# Shaping a nanobody against a glyoxalase-family protein

The target belongs to the glyoxalase/bleomycin resistance protein/dioxygenase superfamily. The site is a surface of β-strands bordered by loops, with nonpolar and charged side chains close together.

Target sequence: MTIRRVVPDIRCDDLDGSRRFYGLLGFVEVMNLGWVTTLASPSNPTAQLTLMGEDATAAVHPDMSIEVDDVDAVYATVVAAGAEIVHPLQDEEWGVRRFFVRDPNGQVVNVVGHL

Starting nanobody: QVQLQESGGGLVQAGGSLRLSCAASERISSLYAVGWFRQGPGKEREFAAAILIKVGFTYYADSVKGRFTISRDNDKNTVYLQMNSLKPDDTAVYYCAAEKKPSLWVQVEAYDYDYWGQGTQVTVSS

The predicted pose of the binder on its target:
């Protein structure tokens, strides 16, 4: 089981304004699905973040995404440990399999893999 | 199934240039990303350069920035790696890699790519 990357998820009421703000810091847009936009640094492309508007498929907003090679194995592990699942393990129409889990501090973690 | 074929490798003296080509079996406009990885003697395969096909965003490993340029020609269905100011440390088998599936995030690791060519040898003599 491998963690592939960790990406901050920024809740945005104004996606265009947020995109402009992070542009001042040197980020550029590399992906846009409408409600979600990924920005990355051209000088260090692993430095990236996700701007998120309203996700019609989820009741809560994640604070960070952790991409893993085996989402189902991580799910089984965290469920066995009694962690609070706040979005069920499922495939999403934009091509990921994910679940959300709450950490001990109340942060919401999107555990995700690409299909 | 995407098939990739590299060409353009060879022997070159330090300071020289080579251009590698990667021909794809389907239109590169249908691909999400195309990249180049390399594996030097006794080393693990490492990322060199990639392009996100739709938006044209290019990105490079630190070790090749300023010397290598990735580009594409949609009409010829080909991605290129122009390698300038070559050093002996650039000696490696160079692999073209591609991914069809969109990704939320920038892909710089070998496991991010599903399709691979067989590689072309680049040897830089001192």
């Amino acid at each position: 089981m491998t963690i592939r990357r960790v990406v901050p998820d920024i809740r945005c009421d104004d996606l265009d304004g947020s995109r402009r703000f992070y542009g001042l810091l040197g980020f550029v847009e590399v992906m846009n699905l409408g409600w979600v936009t990924t920005l990355a640094s051209p000088s260090n492309p692993t430095a990236q973040l996700t701007l998120m508007g309203e996700d019609a498929t989820a009741a809560v907003h994640p604070d960070m995404s952790i991409e893993v090679d085996d989402v189902d194995a991580v799910y089984a592990t965290v469920v066995a440990a009694g962690a609070e699942i706040v979005h069920p393990l499922q495939d999403e129409e934009w091509g990921v399999r994910r679940f959300f889990v709450r950490d001990p501090n109340g942060q919401v973690v999107n555990v995700v893999g690409h299909l | 199934q995407v098939q990739l074929q590299e060409s353009g490798g060879g022997l070159v003296q330090a300071g020289g240039s080579l251009r590698l080509s990667c021909a794809a079996s389907e239109r590169i406009s249908s691909l999400y990303a195309v990249g180049w990885f390399r594996q030097g003697p006794g080393k693990e395969r490492e990322f060199a350069a990639a392009i996100l096909i739709k938006v044209g965003f290019t990105y490079y490993a630190d070790s090749v920035k300023g010397r290598f340029t990735i580009s594409r020609d949609n009409d010829k269905n080909t991605v290129y790696l122009q390698m300038n100011s070559l050093k002996p440390d650039d000696t490696a088998v160079y692999y073209c890699a591609a991914e069809k599936k969109p990704s939320l995030w920038v892909q710089v690791e070998a496991y991010d790519y599903d399709y691979w060519g067989q590689g072309t040898q680049v040897t830089v003599s001192s």

Residues are numbered sequentially along each chain, without an antibody numbering scheme. Every structure here is computed, and every gain, loss or tie is an estimate rather than a measurement.

The nanobody initially lays its CDR3 loop across the strands, while CDR2 meets the target around Val30, Pro42 and Pro45. Each variant carries replacements in the binder and is compared with the parent, the best design up to that point.

## CDR3 across the strands

The modeled complex suggests that W105F/Q107G tightens binding. The binder's Trp105 lies against target Arg5, Val7, Ser65, Glu67, Val112 and His114. Phenylalanine keeps these neighbors, gives up Thr38 and Gln48, and packs against Thr50 instead of hydrogen-bonding to it. Position 107 only grazes target Arg5 either way. A smaller ring or a more flexible backbone may ease the fit, and this variant becomes the parent.

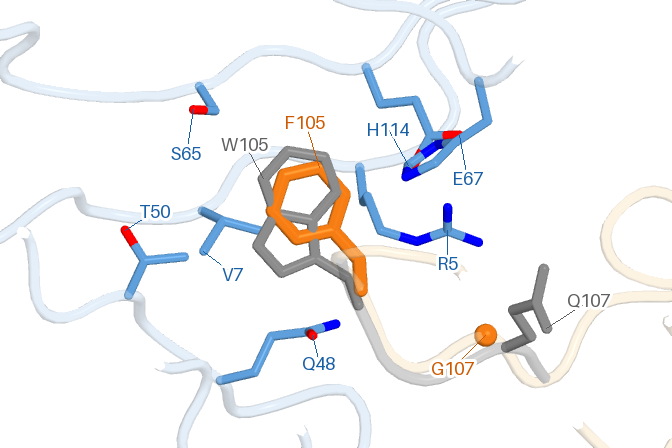
W105F/Q107G near target Arg5, Val7 and His114, with old side chains in gray, new ones in orange and target residues in blue. Only one of the repeated predictions is pictured each time, with dashes for its possible hydrogen bonds; only those that persist from model to model count as bonds in the text.

With L104Y/V108T, the binder likely ranks far below the parent. Tyr104 trades target Leu33 for Met31 and Val36, and loses the backbone hydrogen bond to His114. Thr108 touches target Thr46 as valine does. The bulkier tyrosine may push the loop's backbone out of place.

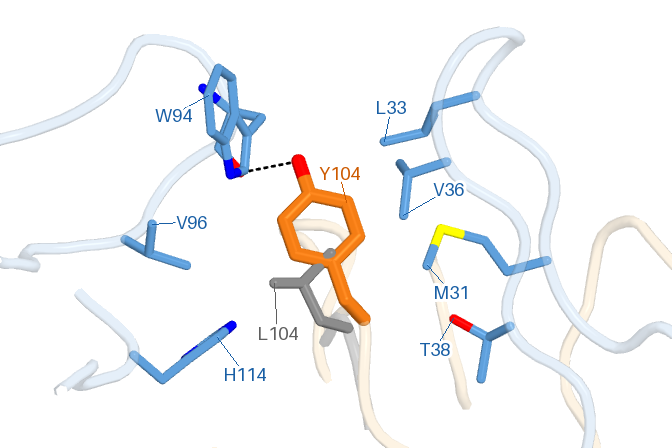
L104Y among target Met31, Leu33, Val36, Trp94 and His114.

V106I/D112E likely makes a far poorer binder than the parent. In the parent, Val106 rests on target Val30 and Pro45 and bonds to Gln48 through its backbone, while Asp112 forms a salt bridge with target Arg5. Each replacement adds just one carbon, yet no reliable pose emerges, so the cause cannot be traced.

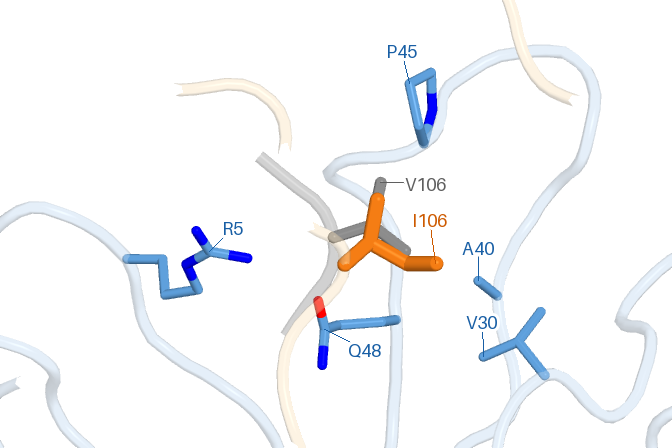
V106I near target Val30, Pro45 and Gln48.

The predicted interaction benefits from E99R/V108F. Glu99 has no lasting contact, whereas arginine just reaches target His114. Position 108 moves from target Thr46 to Pro45, which the binder's Phe57 now also touches. Aromatic rings pack well against proline, a plausible source of the gain, though the charge reversal may contribute. Both replacements are carried forward.

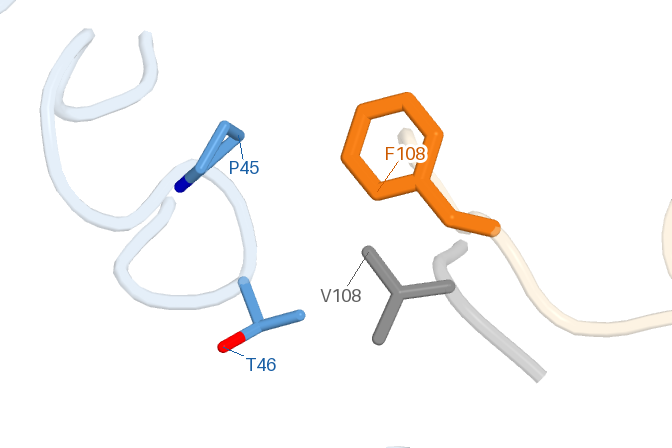
V108F beside target Pro45 and Thr46.

## CDR2 and the flanks of CDR3

F57S/L104E is predicted to leave the nanobody a weaker binder. Serine loses the packing of Phe57 on target Val28, Pro42 and Pro45. Glu104 hydrogen-bonds to target His114 through its side chain but abandons Val36 and Trp94. One polar contact seems poor compensation for two nonpolar patches.

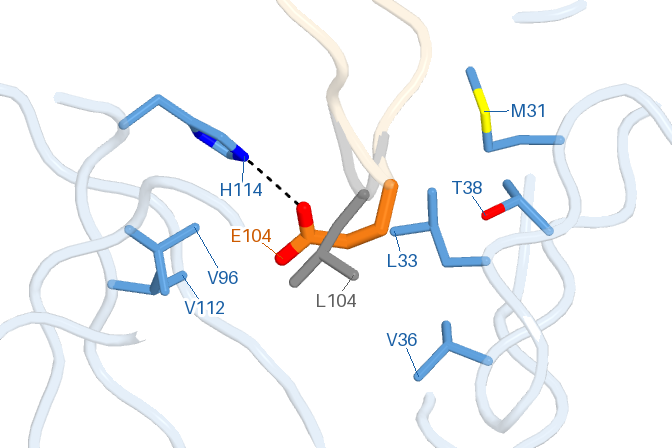
L104E near target Val36, Thr38 and His114.

Modeling suggests that R99Y/Y111I greatly loosens binding. Tyr99 makes no consistent contact, and Ile111 still meets target Arg4, but without a ring to lay against the arginine. The binder's Leu104 also loses its backbone bond to target His114, and Phe105 leaves Thr50 and His114, suggesting that the disturbance spreads along the loop.

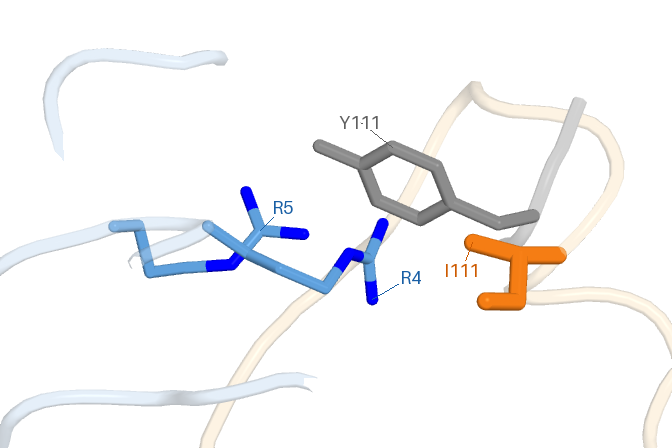
Y111I beside target Arg4 and Arg5.

With R99K/G107A, the binder likely falls below the parent. Lysine keeps the charge but loses the faint contact with target His114, and alanine only brushes target Arg5, as glycine does. These small contact changes do little to explain the decline.

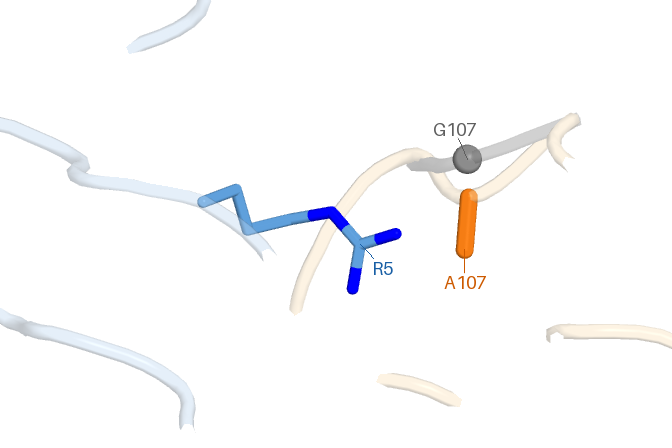
G107A beside target Arg5.

Y59L/S103A is likely a poorer binder than the parent. Leu59 still covers target Pro45, and Ala103 still touches target His114, but it lacks the hydroxyl that hydrogen-bonds there. Either that bond or the tyrosine ring could account for the difference.

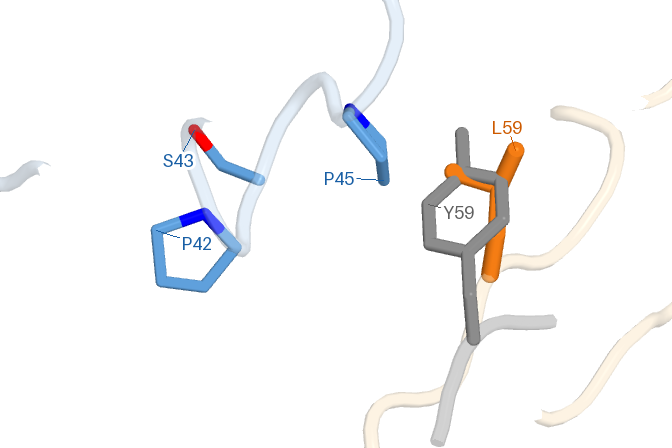
Y59L near target Pro42, Ser43 and Pro45.

## The surfaces around target Val7 and Val30

The modeled interaction benefits from V55L/F105L. Leu55 reaches beyond target Val30 to Glu29. Leu105 has a narrower footprint than phenylalanine, covering target Arg5, Val6, Val7 and Ser65. Meanwhile, the binder's Tyr32 gains a hydrogen bond to the backbone of target Val30, Pro102 meets Met31, and Leu104 meets Thr50. The pair may let neighboring residues settle closer, and this variant is the new parent.

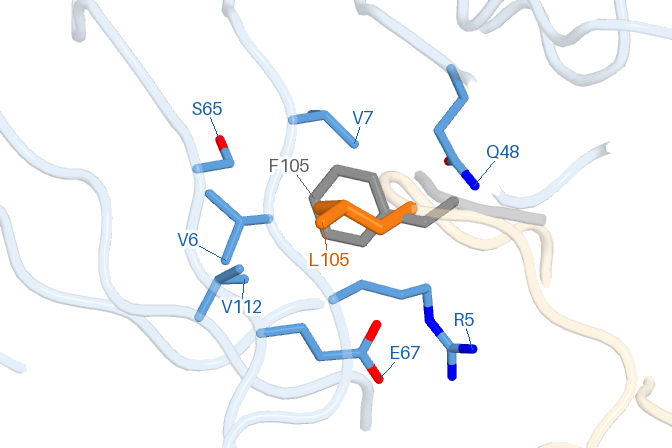
F105L near target Arg5, Val6, Val7 and Ser65.

L105V/Y111Q is expected to leave a much weaker binder. The shorter valine loses target Val6, Val7 and Ser65, touching Arg5, Gln48 and His114, while Gln111 stays on target Arg4. The binder's Leu104 loses packing and its backbone bond to His114. New salt bridges from binder Glu109 and Asp112 to Arg4 apparently cannot make up for this.

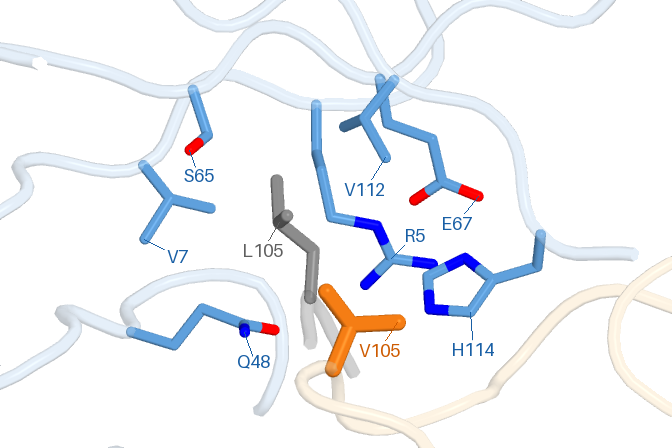
L105V near target Arg5, Val7, Gln48 and His114.

The model suggests that L105N/F108L loosens binding sharply. Asparagine puts a polar amide where leucine covers target Val6 and Val7, and Leu108 removes the ring from target Pro45. Both could cost nonpolar packing, but the variant's placement is too uncertain to read contacts from.

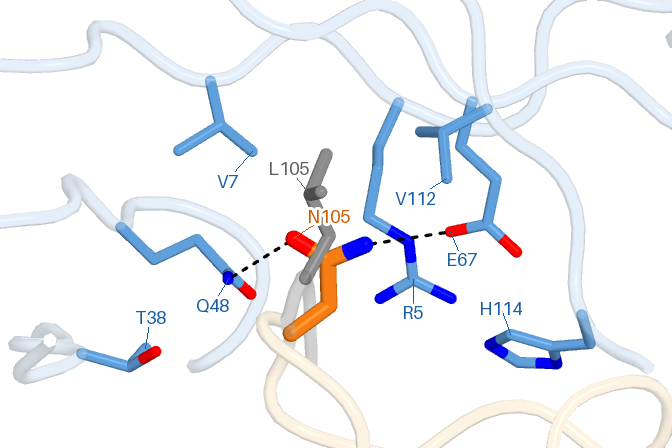
L105N near target Arg5, Val7 and Glu67.

With L55K/F57M, the binder likely ranks well below the parent. Lys55 forms a salt bridge with target Glu29 but leaves Val30, and Met57 loses target Val28. The backbone bond from binder Tyr32 to Val30 also disappears. An exposed salt bridge competes with water and may repay little of the lost packing.

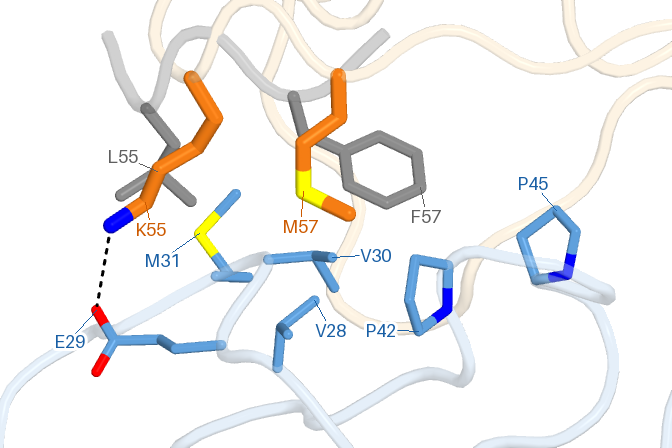
L55K/F57M near target Val28, Glu29, Val30 and Pro42.

## The rim from target Arg4 to Pro42

P102R/Y111W likely gives a much poorer binder than the parent. Arg102 keeps target Met31 but loses Leu33, and Trp111 remains against target Arg4. The binder's Leu104 slips off target Thr50 and Met52. Proline restricts the backbone, so its removal may unsettle the loop, although the larger ring at 111 could also be responsible.

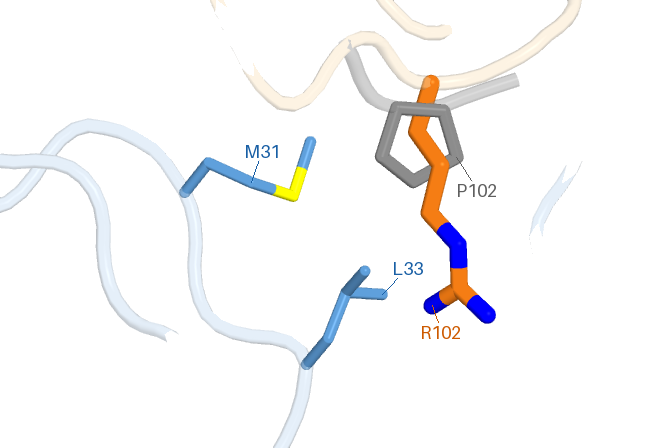
P102R beside target Met31 and Leu33.

The predicted interaction suffers badly with F57M/Y111L. Met57 holds target Val28 and Val30 but loses Pro42, while Leu111 still touches target Arg4. Binder Glu109 gains salt bridges to Arg4 and Arg5, yet Leu104 loses target Trp94 and Leu105 loses Val6. Again, added charge pairs seem not to offset lost rings and packing.

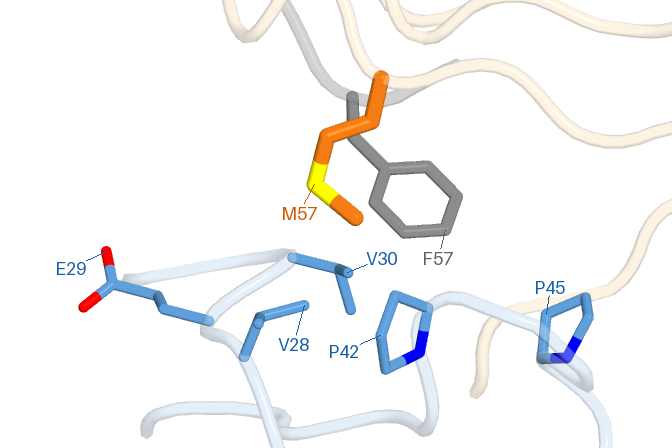
F57M near target Val28, Val30 and Pro42.

## Binder positions 55 and 105

L55W/L105S is predicted to leave a weaker binder. Trp55 extends across target Glu29, Val30, Met31 and Asn32. Ser105 hydrogen-bonds to target Arg5 and Glu67 but uncovers Val6 and Val7. These added contacts may soften the loss of nonpolar cover without canceling it.

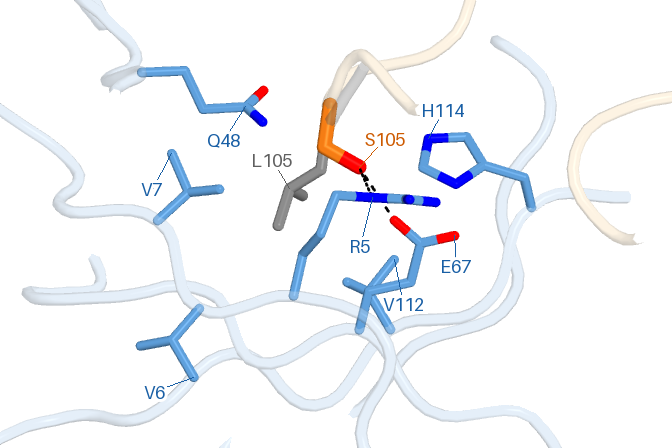
L105S near target Arg5, Val7 and Glu67.

The modeled complex suggests that L55T/L105F loosens binding. Thr55 bonds to the backbone of target Val30 but loses Glu29, and Phe105 regains its broad footprint. The contacts that binder Tyr32, Pro102 and Leu104 gained with the two leucines vanish. A wider footprint at one position can evidently accompany a poorer overall fit.

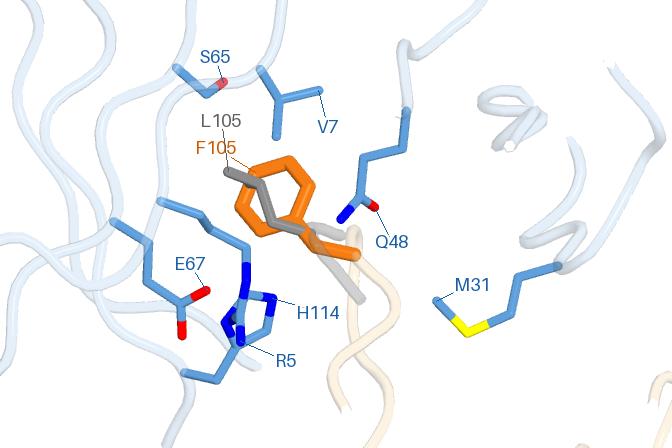
L105F near target Arg5, Val7, Glu67 and His114.

## Around target Pro45, His114 and Met31

With R99E/F108V, the binder likely ranks far below the parent. This restores two starting residues: Glu99 scarcely reaches target His114, where arginine now packs, and Val108 moves from target Pro45 to Thr46. The pose shifts, and binder Phe57 loses target Pro42. The reversal supports Arg99 and Phe108 as a pair without separating their roles.

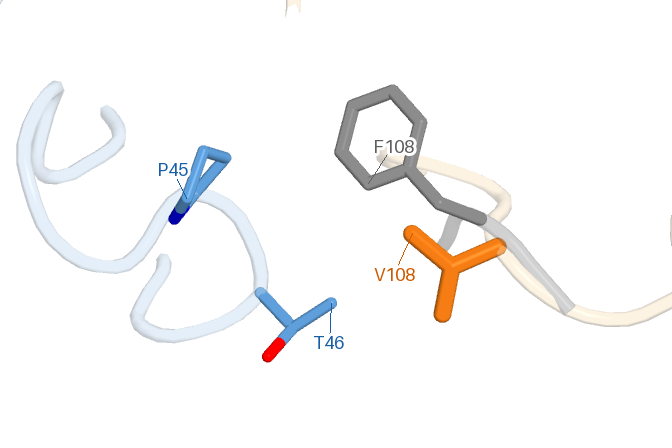
F108V beside target Pro45 and Thr46.

Y32L/S103D is likely a far poorer binder than the parent. Leu32 keeps target Met31 but loses tyrosine's hydrogen bond to the backbone of Val30. Asp103 gains a bond to target His114, while binder Leu104 loses target Thr50 and Met52. The missing hydroxyl or the cost of burying a charge may outweigh the new bond.

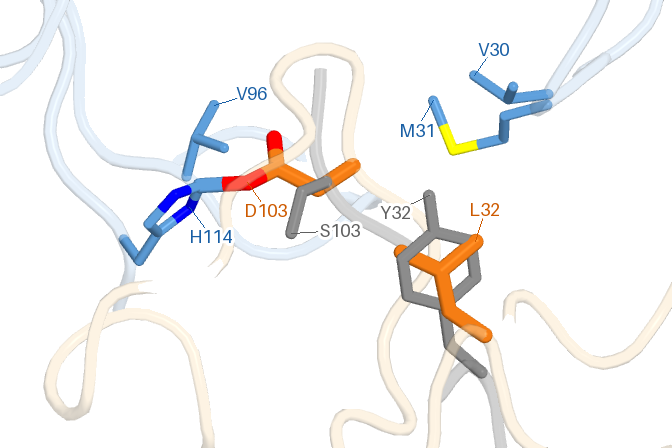
Y32L/S103D near target Val30, Met31 and His114.

## What the target favors

The best design is the V55L/F105L variant, which differs from the start by V55L/E99R/W105L/Q107G/V108F and is predicted to bind far better, with a confidently modeled interface.

Final sequence: QVQLQESGGGLVQAGGSLRLSCAASERISSLYAVGWFRQGPGKEREFAAAILIKLGFTYYADSVKGRFTISRDNDKNTVYLQMNSLKPDDTAVYYCAARKKPSLLVGFEAYDYDYWGQGTQVTVSS

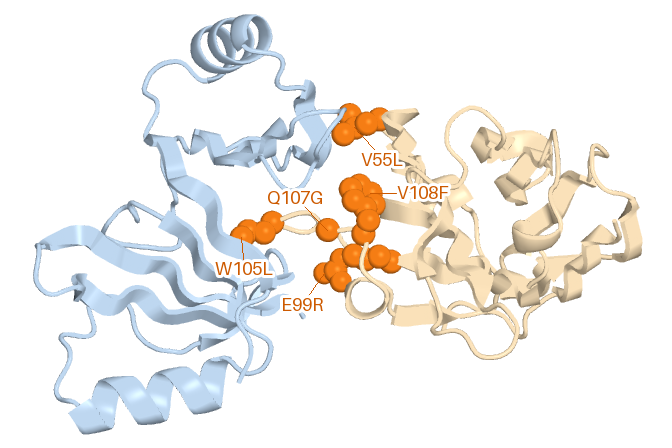
The final complex, with the target in pale blue, the binder in pale orange and side chains that differ from the start as orange spheres.

Because replacements come in pairs, individual preferences remain inferences. The predictions favor medium-sized nonpolar side chains at the center of CDR3: Leu104 against target Val36, Met52 and Trp94, Leu105 over Val6 and Val7, and Val106 against Val30. Backbone hydrogen bonds to target Thr38, His114 and Gln48 secure this stretch, with Pro102 and Gly107 on either side.

Around it, they favor binder Leu55 and Tyr32 at target Val30, and aromatic rings at 57, 59 and 108 against target Pro42 and Pro45. Binder Arg99 and Ser103 sit beside target His114, and Asp112 pairs with Arg5. Tyr111 on target Arg4 seems worth keeping, since every variant replacing it is predicted to bind far worse.

The predictions disfavor polar or bulky aromatic residues at 104, shorter or polar ones at 105, and giving up nonpolar packing for an extra salt bridge or hydrogen bond.